The starting design was a 68-residue minibinder that laid two helices across the β-sheet of its target, a nuclear transport factor 2 family protein from Alphaproteobacteria. The structures and outcomes described here were all computed, and none was measured in a laboratory.

Target sequence: MLAALAVAAPAPAAPGRVREAEAFMAAYAQDLRSGDRAAIAGRYDRRGAWRVGNGEKSFSGWQDIRARYQGPAWSPPSSFAWRELSFEPVGEGVVVAGLFDWGVGAGKPVLTFSYSALLVRRGGALRIRLEDESGPAKPRAPER

Starting binder sequence: MKKKKIERIYAIFKARYKDVVDALKEFRKMSSKNGGFPSSDKKEYEAYEELERSLYEALKELERKLKE

In silico complex, binder last:
């Protein structure tokens, strides 16, 4: 039997933390586009996350986050893209701000929302600890 | 231009910090009234405390960047 050494790697220096956060957001977008409900839920901190948007404004435990993404209350977008993301390294992690485009079907307007998040480091990986998807959706050109 | 984005982020997280602080106050109030936490509520309370500390540290870092 092998005992695994569970020492988390030190956080990258600030420029490396930004690159890491960029990669995290790209992977998260890929999960959303593919509708991979388990992967999407896995982006959140296992200790739970503060979530704002879609009528939510509260702290959610990780099992509740999992249940929401894996249950009938959530459906994946028909298309998804981040826009104009900016990143600032802060304390233990990275804050993210920008926009995202959410498709709801061919021929229908793509909806644009404001986005912000606090990403924290957990066991050598970034996780969402706070996420804010608030603000009214702004329709854009129809999805193709 | 970078400063405008940091100002916007700061405003968002300052509002979220207030919300979390208010939730912690409510937790403390309910705990005092009920003579302590059940074990499941204690884990949630500790998660709120950790979030509050992380937001506080993030806000202080953002404040420092805005003074640059």
């Amino acid at each position: 039997m092998l005992a695994a050494l569970a020492v988390a790697a030190p956080a990258p220096a600030a420029p490396g933390r930004v690159r890491e956060a960029e990669a995290f957001m790209a992977a998260y977008a890929q999960d959303l586009r593919s509708g991979d409900r388990a992967a999407i839920a896995g982006r959140y901190d296992r200790r739970g996350a503060w979530r704002v948007g879609n009528g939510e404004k509260s702290f959610s435990g990780w099992q509740d986050i999992r249940a929401r993404y894996q249950g009938p209350a959530w459906s994946p977008p028909s298309s998804f893209a981040w826009r104009e993301l900016s990143f600032e390294p802060v304390g233990e992690g990275v804050v993210v701000a920008g926009l995202f485009d959410w498709g709801v079907g061919a021929g229908k307007p793509v909806l644009t929302f404001s986005y912000s998040a606090l990403l924290v480091r957990r066991g050598g990986a970034l996780r969402i600890r706070l996420e804010d998807e608030s603000g009214p959706a702004k329709p854009r050109a129809p999805e193709r | 231009m970078k400063k405008k984005k940091i100002e916007r982020i700061y405003a968002i997280f300052k509002a979220r910090y207030k919300d979390v602080v208010d939730a912690l106050k409510e937790f403390r109030k309910m705990s005092s009234k009920n003579g302590g936490f059940p074990s499941s509520d204690k884990k949630e309370y500790e998660a709120y405390e950790e979030l509050e500390r992380s937001l506080y540290e993030a806000l202080k870092e953002l404040e420092r960047k805005l003074k640059e």

On the binder's first helix, Ile9 and Phe13 covered a nonpolar stretch around the target's Val95, while Arg16 and Asp19 formed salt bridges with its Asp132 and Lys57. On the second helix, Tyr48 and Leu51 leaned on the target's Trp50, Glu50 faced a cluster of arginines, and Leu62 rested on Val90. Each round changed the best design so far, called the parent.

## Round 1: F13R

With F13R, binding to the target was predicted to be far poorer. The binder's Phe13 had nestled among the target's Val95, Ala117, Leu118 and Leu130, whereas the arginine variant could not be placed with confidence. Those nonpolar side chains offer little to compensate a charge taken out of water, which probably explains the loss. The parent was kept.

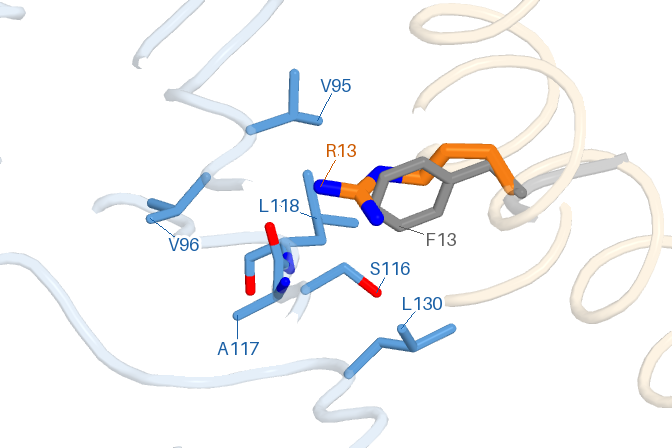
F13R laid onto the parent's pose near Val95, Ala117, Leu118 and Leu130, with the old side chain gray, the new one orange and the target's residues blue. Here and below, any dashes link polar atoms that lie close in one sampled model; the text follows the consensus of the predictions, so the two can differ.

## Round 2: I9W

Taken on its own, I9W appeared to disfavor binding in the prediction. The binder's Ile9, on the first helix, had lain against the target's Val95 and Ala97. With tryptophan there, no reliable arrangement emerged, perhaps because the large, rigid indole did not fit between helix and sheet. Isoleucine stayed.

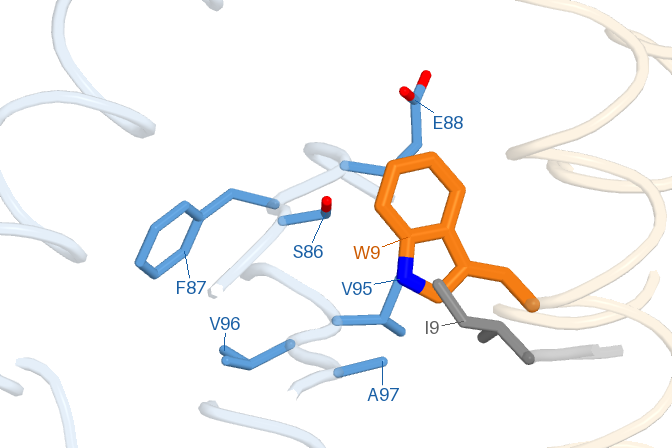
I9W beside the target's Ser86, Glu88, Val95 and Ala97.

## Round 3: E57A/A58I

Carrying E57A/A58I, the binder was expected to bind worse than the parent. Position 57 on its second helix had no lasting contact with the target as either glutamate or alanine. Ile58 kept the contact that alanine had made with the target's Val90 and also reached Leu118.

The contacts did not explain the decline, and neither change could be blamed separately. Both were dropped.

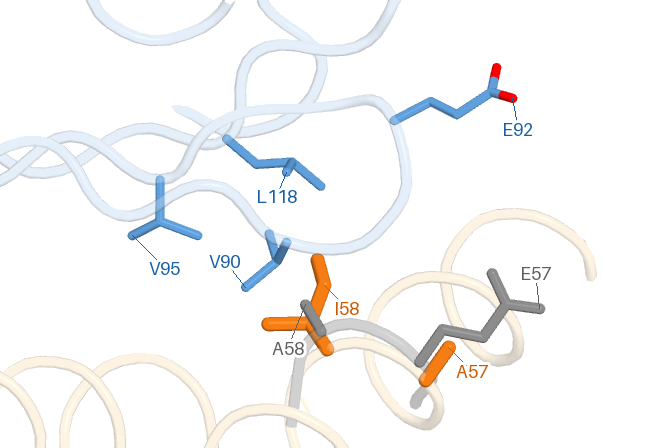
E57A/A58I with the target's Val90, Glu92, Val95 and Leu118.

## Round 4: L62H

The computed verdict on L62H was that it strongly destabilized binding. The binder's Leu62, late in the second helix, had rested on the target's Val90, and the histidine variant had no dependable position on the target. Valine's side chain offers no hydrogen bonds to a polar imidazole ring, so leucine was plausibly the better partner. It was retained.

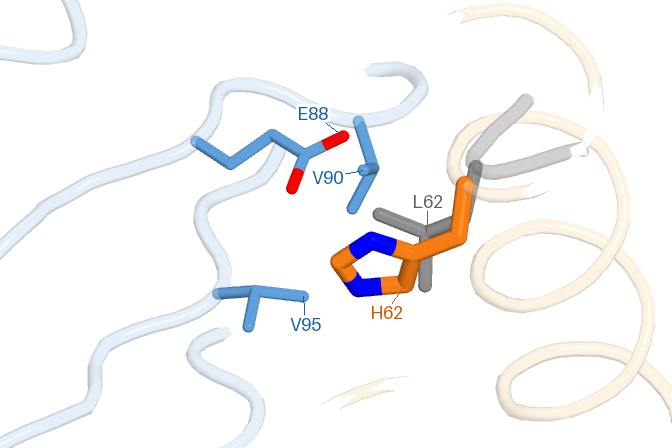
L62H near the target's Glu88, Val90 and Val95.

## Round 5: F13L/S54A

When F13L/S54A was introduced into the parent, predicted binding held about steady. The binder's Leu13 still met the target's Val95 but lacked phenylalanine's reach to Ala117, Leu118 and Leu130. At position 54 on the second helix, serine and alanine alike only grazed Leu118.

A smaller nonpolar residue at position 13 thus seemed tolerable, at least alongside S54A. The pair was not carried forward.

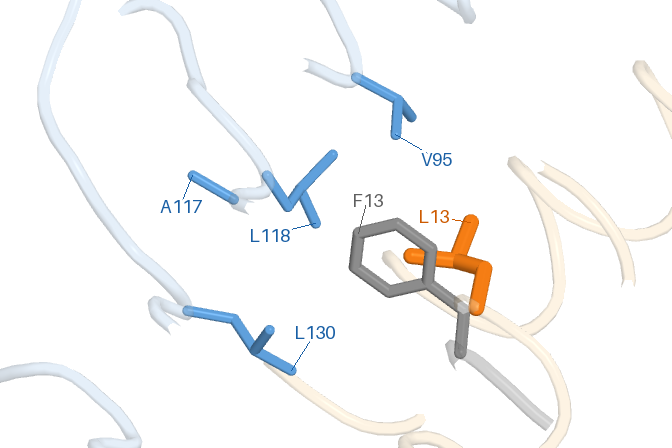
F13L among the target's Val95, Ala117, Leu118 and Leu130.

## Round 6: F13Y

Once F13Y was made, the binder was predicted to hold the target more loosely. Phenylalanine's fit against the target's Val95, Ala117, Leu118 and Leu130 gave way to an uncertain placement of the binder. Tyrosine adds only a hydroxyl, but burying that group without a partner is costly. Together with the arginine and leucine variants, this suggested that the site cared more about nonpolar character than about an aromatic ring. Phe13 remained.

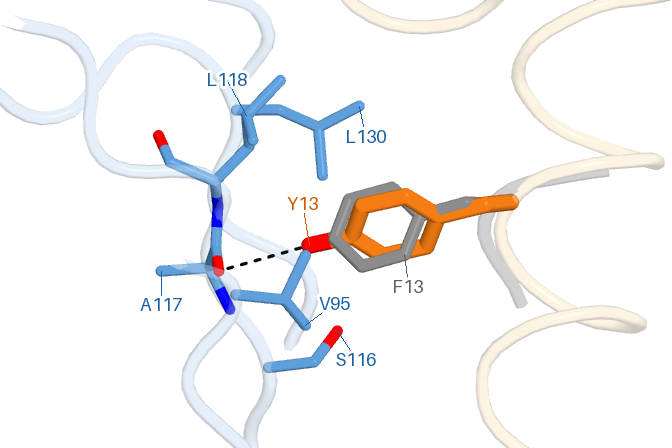
F13Y with the target's Val95, Ser116, Ala117, Leu118 and Leu130.

## Round 7: D19V

With D19V, modelled binding was likely to be poorer. The binder's Asp19 had lain against the target's Trp50 and formed a salt bridge with Lys57, and the valine variant yielded no trustworthy complex. Valine cannot pair with lysine's charge, and its branched side chain is also less favorable in a helix than many others. Either could have contributed, and aspartate was kept.

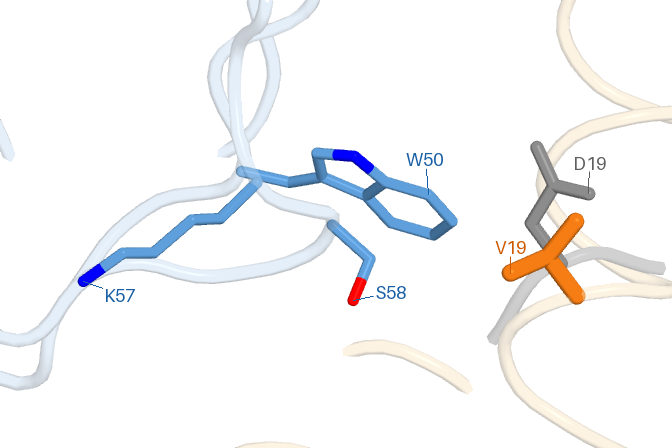
D19V next to the target's Trp50, Lys57 and Ser58.

## Round 8: R16H

By itself, R16H appeared to favor predicted binding. The binder's Arg16 had touched the target's Leu130 and formed a salt bridge with Asp132, but it had also brought a positive charge close to Lys57. His16 kept Leu130, hydrogen-bonded to Asp132 and added a contact with Val52. Elsewhere, the binder's Met1 settled along the target's strand from Ser86 to Glu88, while its Ile9 lost Val95.

A compact, mostly uncharged ring may have relieved the repulsion while still satisfying the aspartate. This variant became the parent.

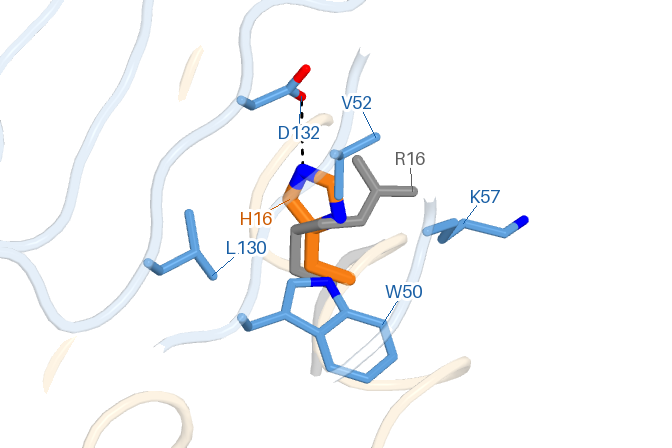
R16H among the target's Trp50, Val52, Lys57, Leu130 and Asp132.

## Round 9: I6L

Carrying I6L, the binder was computed to bind better than the parent. Its Ile6, early in the first helix, had only brushed the target's Glu88 in that parent, whereas Leu6 lay against it. Farther along the helix, Phe13 and His16 both picked up the target's Ser116 and Ala23 met Trp50, although Met1 lost its contacts.

Leucine branches farther from the backbone and generally suits helices better than isoleucine, so it may have helped seat the whole helix. I6L joined R16H in the parent.

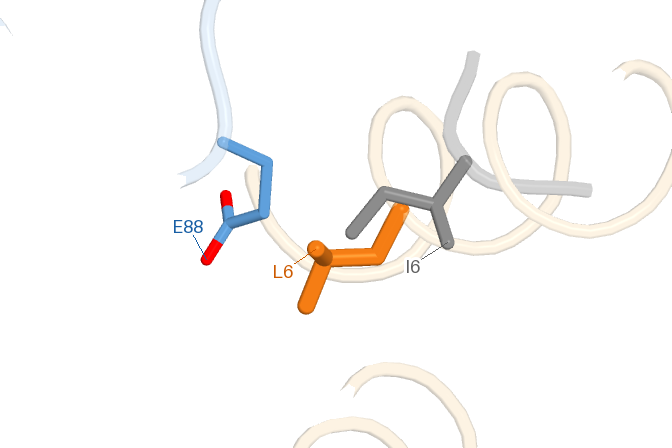
I6L beside the target's Glu88.

## Round 10: L51M

L51M was judged roughly neutral for predicted binding. The binder's Leu51 touched the target's Trp50 and Leu130, and the longer, more flexible methionine extended to Phe59 and Arg129 as well. The binder's Met1 regained contacts, but its Phe13 lost Ser116 and Ala117, and its His16 lost the hydrogen bond to Ser116. These shifts may have offset one another, and leucine stayed.

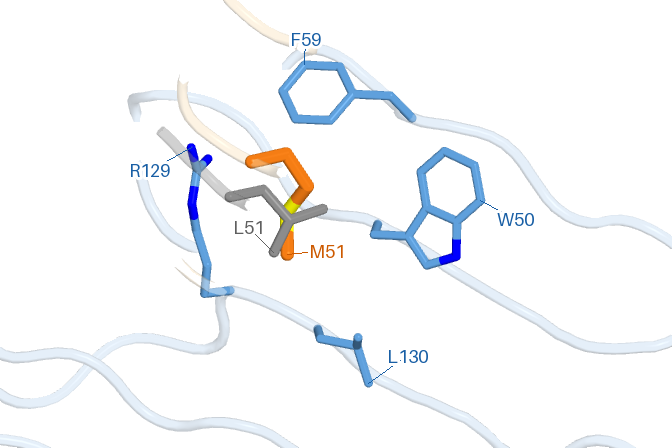
L51M with the target's Trp50, Phe59, Arg129 and Leu130.

## Round 11: E61Q

When E61Q was introduced, computed binding stayed about level. The binder's Glu61, on the second helix, lay against the target's Val90. Glutamine did the same and added a hydrogen bond to the backbone of Gly91, in a loop. A new hydrogen bond often just replaces one to water, which may be why it brought no clear benefit. The change was set aside.

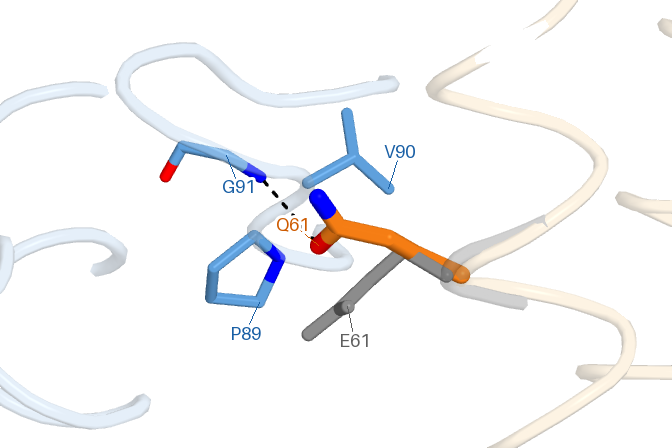
E61Q near the target's Pro89, Val90 and Gly91.

## Round 12: S54V

Once S54V was in place, the binder was expected to bind much as before. Its Ser54 had scarcely reached the target's Leu118, while valine made firm contact, and its Leu51 also gained Arg129. Since alanine had been tolerated here too, in a paired change, position 54 seemed to have little influence among these small residues. Serine was kept.

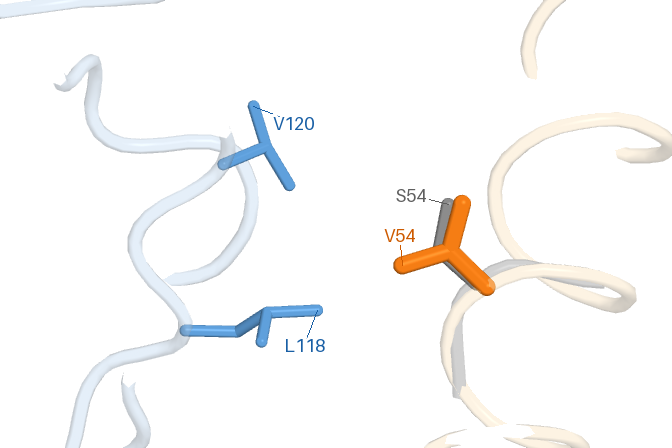
S54V beside the target's Leu118 and Val120.

## Round 13: H16Q

With H16Q, predicted binding was much poorer. In the parent, the binder's His16 hydrogen-bonded to the target's Ser116 and lay against Leu130 and Asp132. Gln16 kept Leu130 and hydrogen-bonded to Trp50 and Asp132 instead. The binder's Lys5 and Phe13 also gained contacts, with Ser86 and Leu130 respectively.

These contacts did not account for so large a drop. Glutamine also avoids arginine's charge, so histidine's advantage probably involved more than charge relief, perhaps the shape and rigidity of its ring. His16 remained.

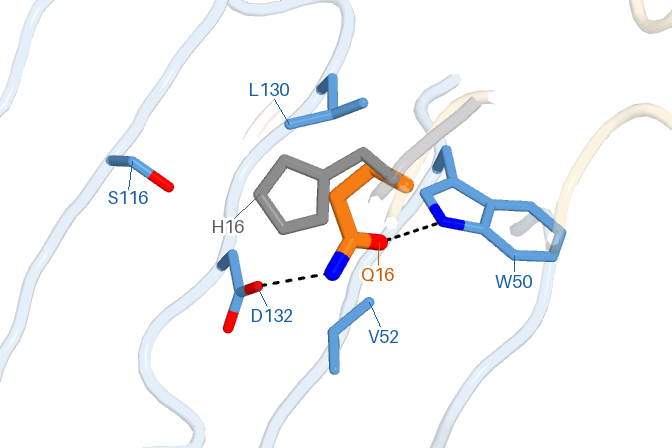
H16Q among the target's Trp50, Val52, Ser116, Leu130 and Asp132.

## Round 14: A47Q

As a single change, A47Q appeared to favor binding in the model. The binder's Ala47, on the second helix, had touched the target's Phe59 and hydrogen-bonded to Arg129 through its backbone. Gln47 kept Phe59 and could offer Arg129 a hydrogen bond from its side chain. A longer side chain with a polar tip plausibly suited this spot between an aromatic ring and a charged group. A47Q was added to the parent.

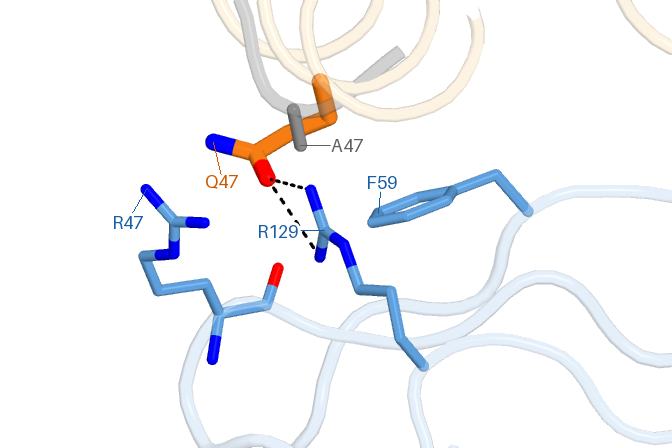
A47Q with the target's Arg47, Phe59 and Arg129.

## Round 15: I9D

Carrying I9D, the binder was predicted to bind about like the parent. By now its Ile9 only skimmed the target's Ser86, Glu88, Val95 and Ala97. Asp9 touched Val95 but put a negative charge near Glu88. Elsewhere, the binder's Phe13 gained Leu130 and its Glu50 lost the salt bridge to Arg122.

Position 9 evidently did not require a nonpolar residue in this parent, so tryptophan's earlier penalty may have come from bulk. The change was not adopted.

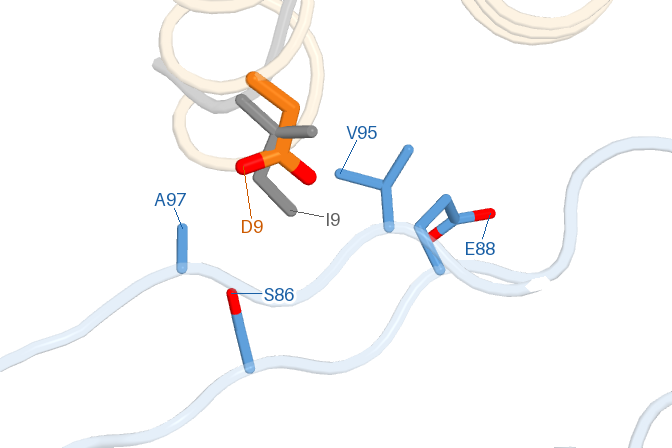
I9D near the target's Ser86, Glu88, Val95 and Ala97.

## Round 16: E44L/E50D

The computed verdict on E44L/E50D was that it stabilized binding. On the binder's second helix, Glu44 had hardly met the target's Phe59, whereas leucine lay against the ring. The shorter Asp50 kept glutamate's salt bridges to the target's Arg47 and Arg129, gave up Arg122, and added a backbone hydrogen bond to Arg129. On the first helix, Lys5 engaged the target's Glu84 and Ser86, while Phe13 and His16 lost Ser116 and Ala23 lost Trp50.

Better cover for Phe59 and a closer fit to Arg129 were both plausible reasons, but neither change was tested alone. Both entered the parent.

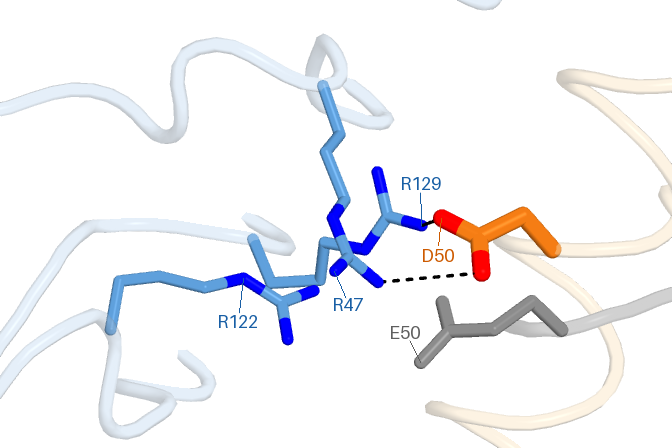
E50D facing the target's Arg47, Arg122 and Arg129.

## Round 17: L51D

When L51D was introduced into the parent, predicted binding declined sharply. The binder's Leu51 had lain against the target's Trp50 and Arg129, and the aspartate variant could not be positioned reliably. Despite the nearby arginine, this site seemed to need a sizeable nonpolar side chain, consistent with its tolerance of methionine. Leucine was retained.

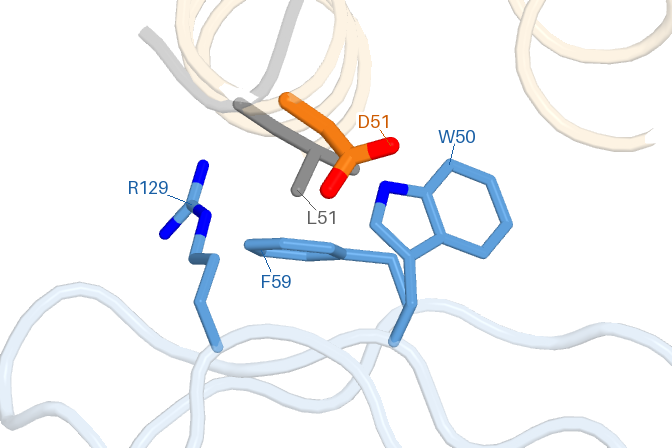
L51D beside the target's Trp50, Phe59 and Arg129.

## The resulting design

The best design was the one from round 16, which carried I6L/R16H/E44L/A47Q/E50D. It was predicted to bind far better than the starting design, and its interface was modelled with confidence.

Final binder sequence: MKKKKLERIYAIFKAHYKDVVDALKEFRKMSSKNGGFPSSDKKLYEQYEDLERSLYEALKELERKLKE

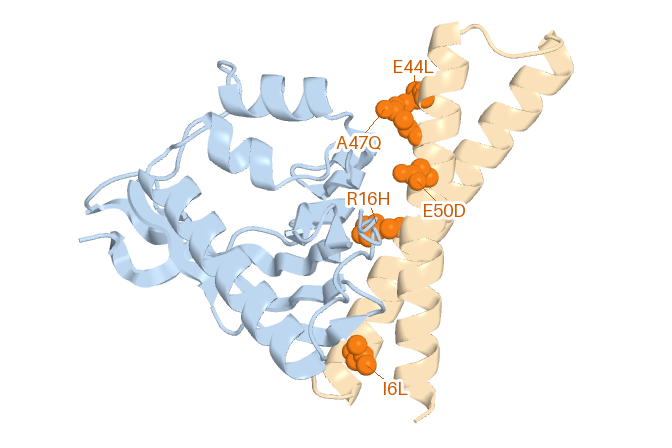
The whole final complex, with the target pale blue, the binder pale orange and the side chains that differ from the start shown as orange spheres.

## What the target wants from a binder

The predictions favored nonpolar binder residues over the target's nonpolar sheet surface: Phe13 against Val95, Ala117, Leu118 and Leu130, leucine or methionine at position 51 against Trp50, and Leu62 against Val90. Around these, they favored histidine at 16 near Leu130 and Asp132, aspartate at 19 opposite Lys57, and leucine at 6 along Glu88. Near the target's Phe59 and its arginines, they favored glutamine at 47 and the combination of Leu44 with Asp50.

The changes to avoid, by these predictions, were charged or polar groups at binder positions 13, 51 and 62, glutamine at 16, valine at 19, tryptophan at 9, and the E57A/A58I pair. The substitutions tried at 54 and 61 made little difference. Extra contacts alone were a poor guide, and matching each side chain's polarity and shape to its patch of the target appeared to matter more.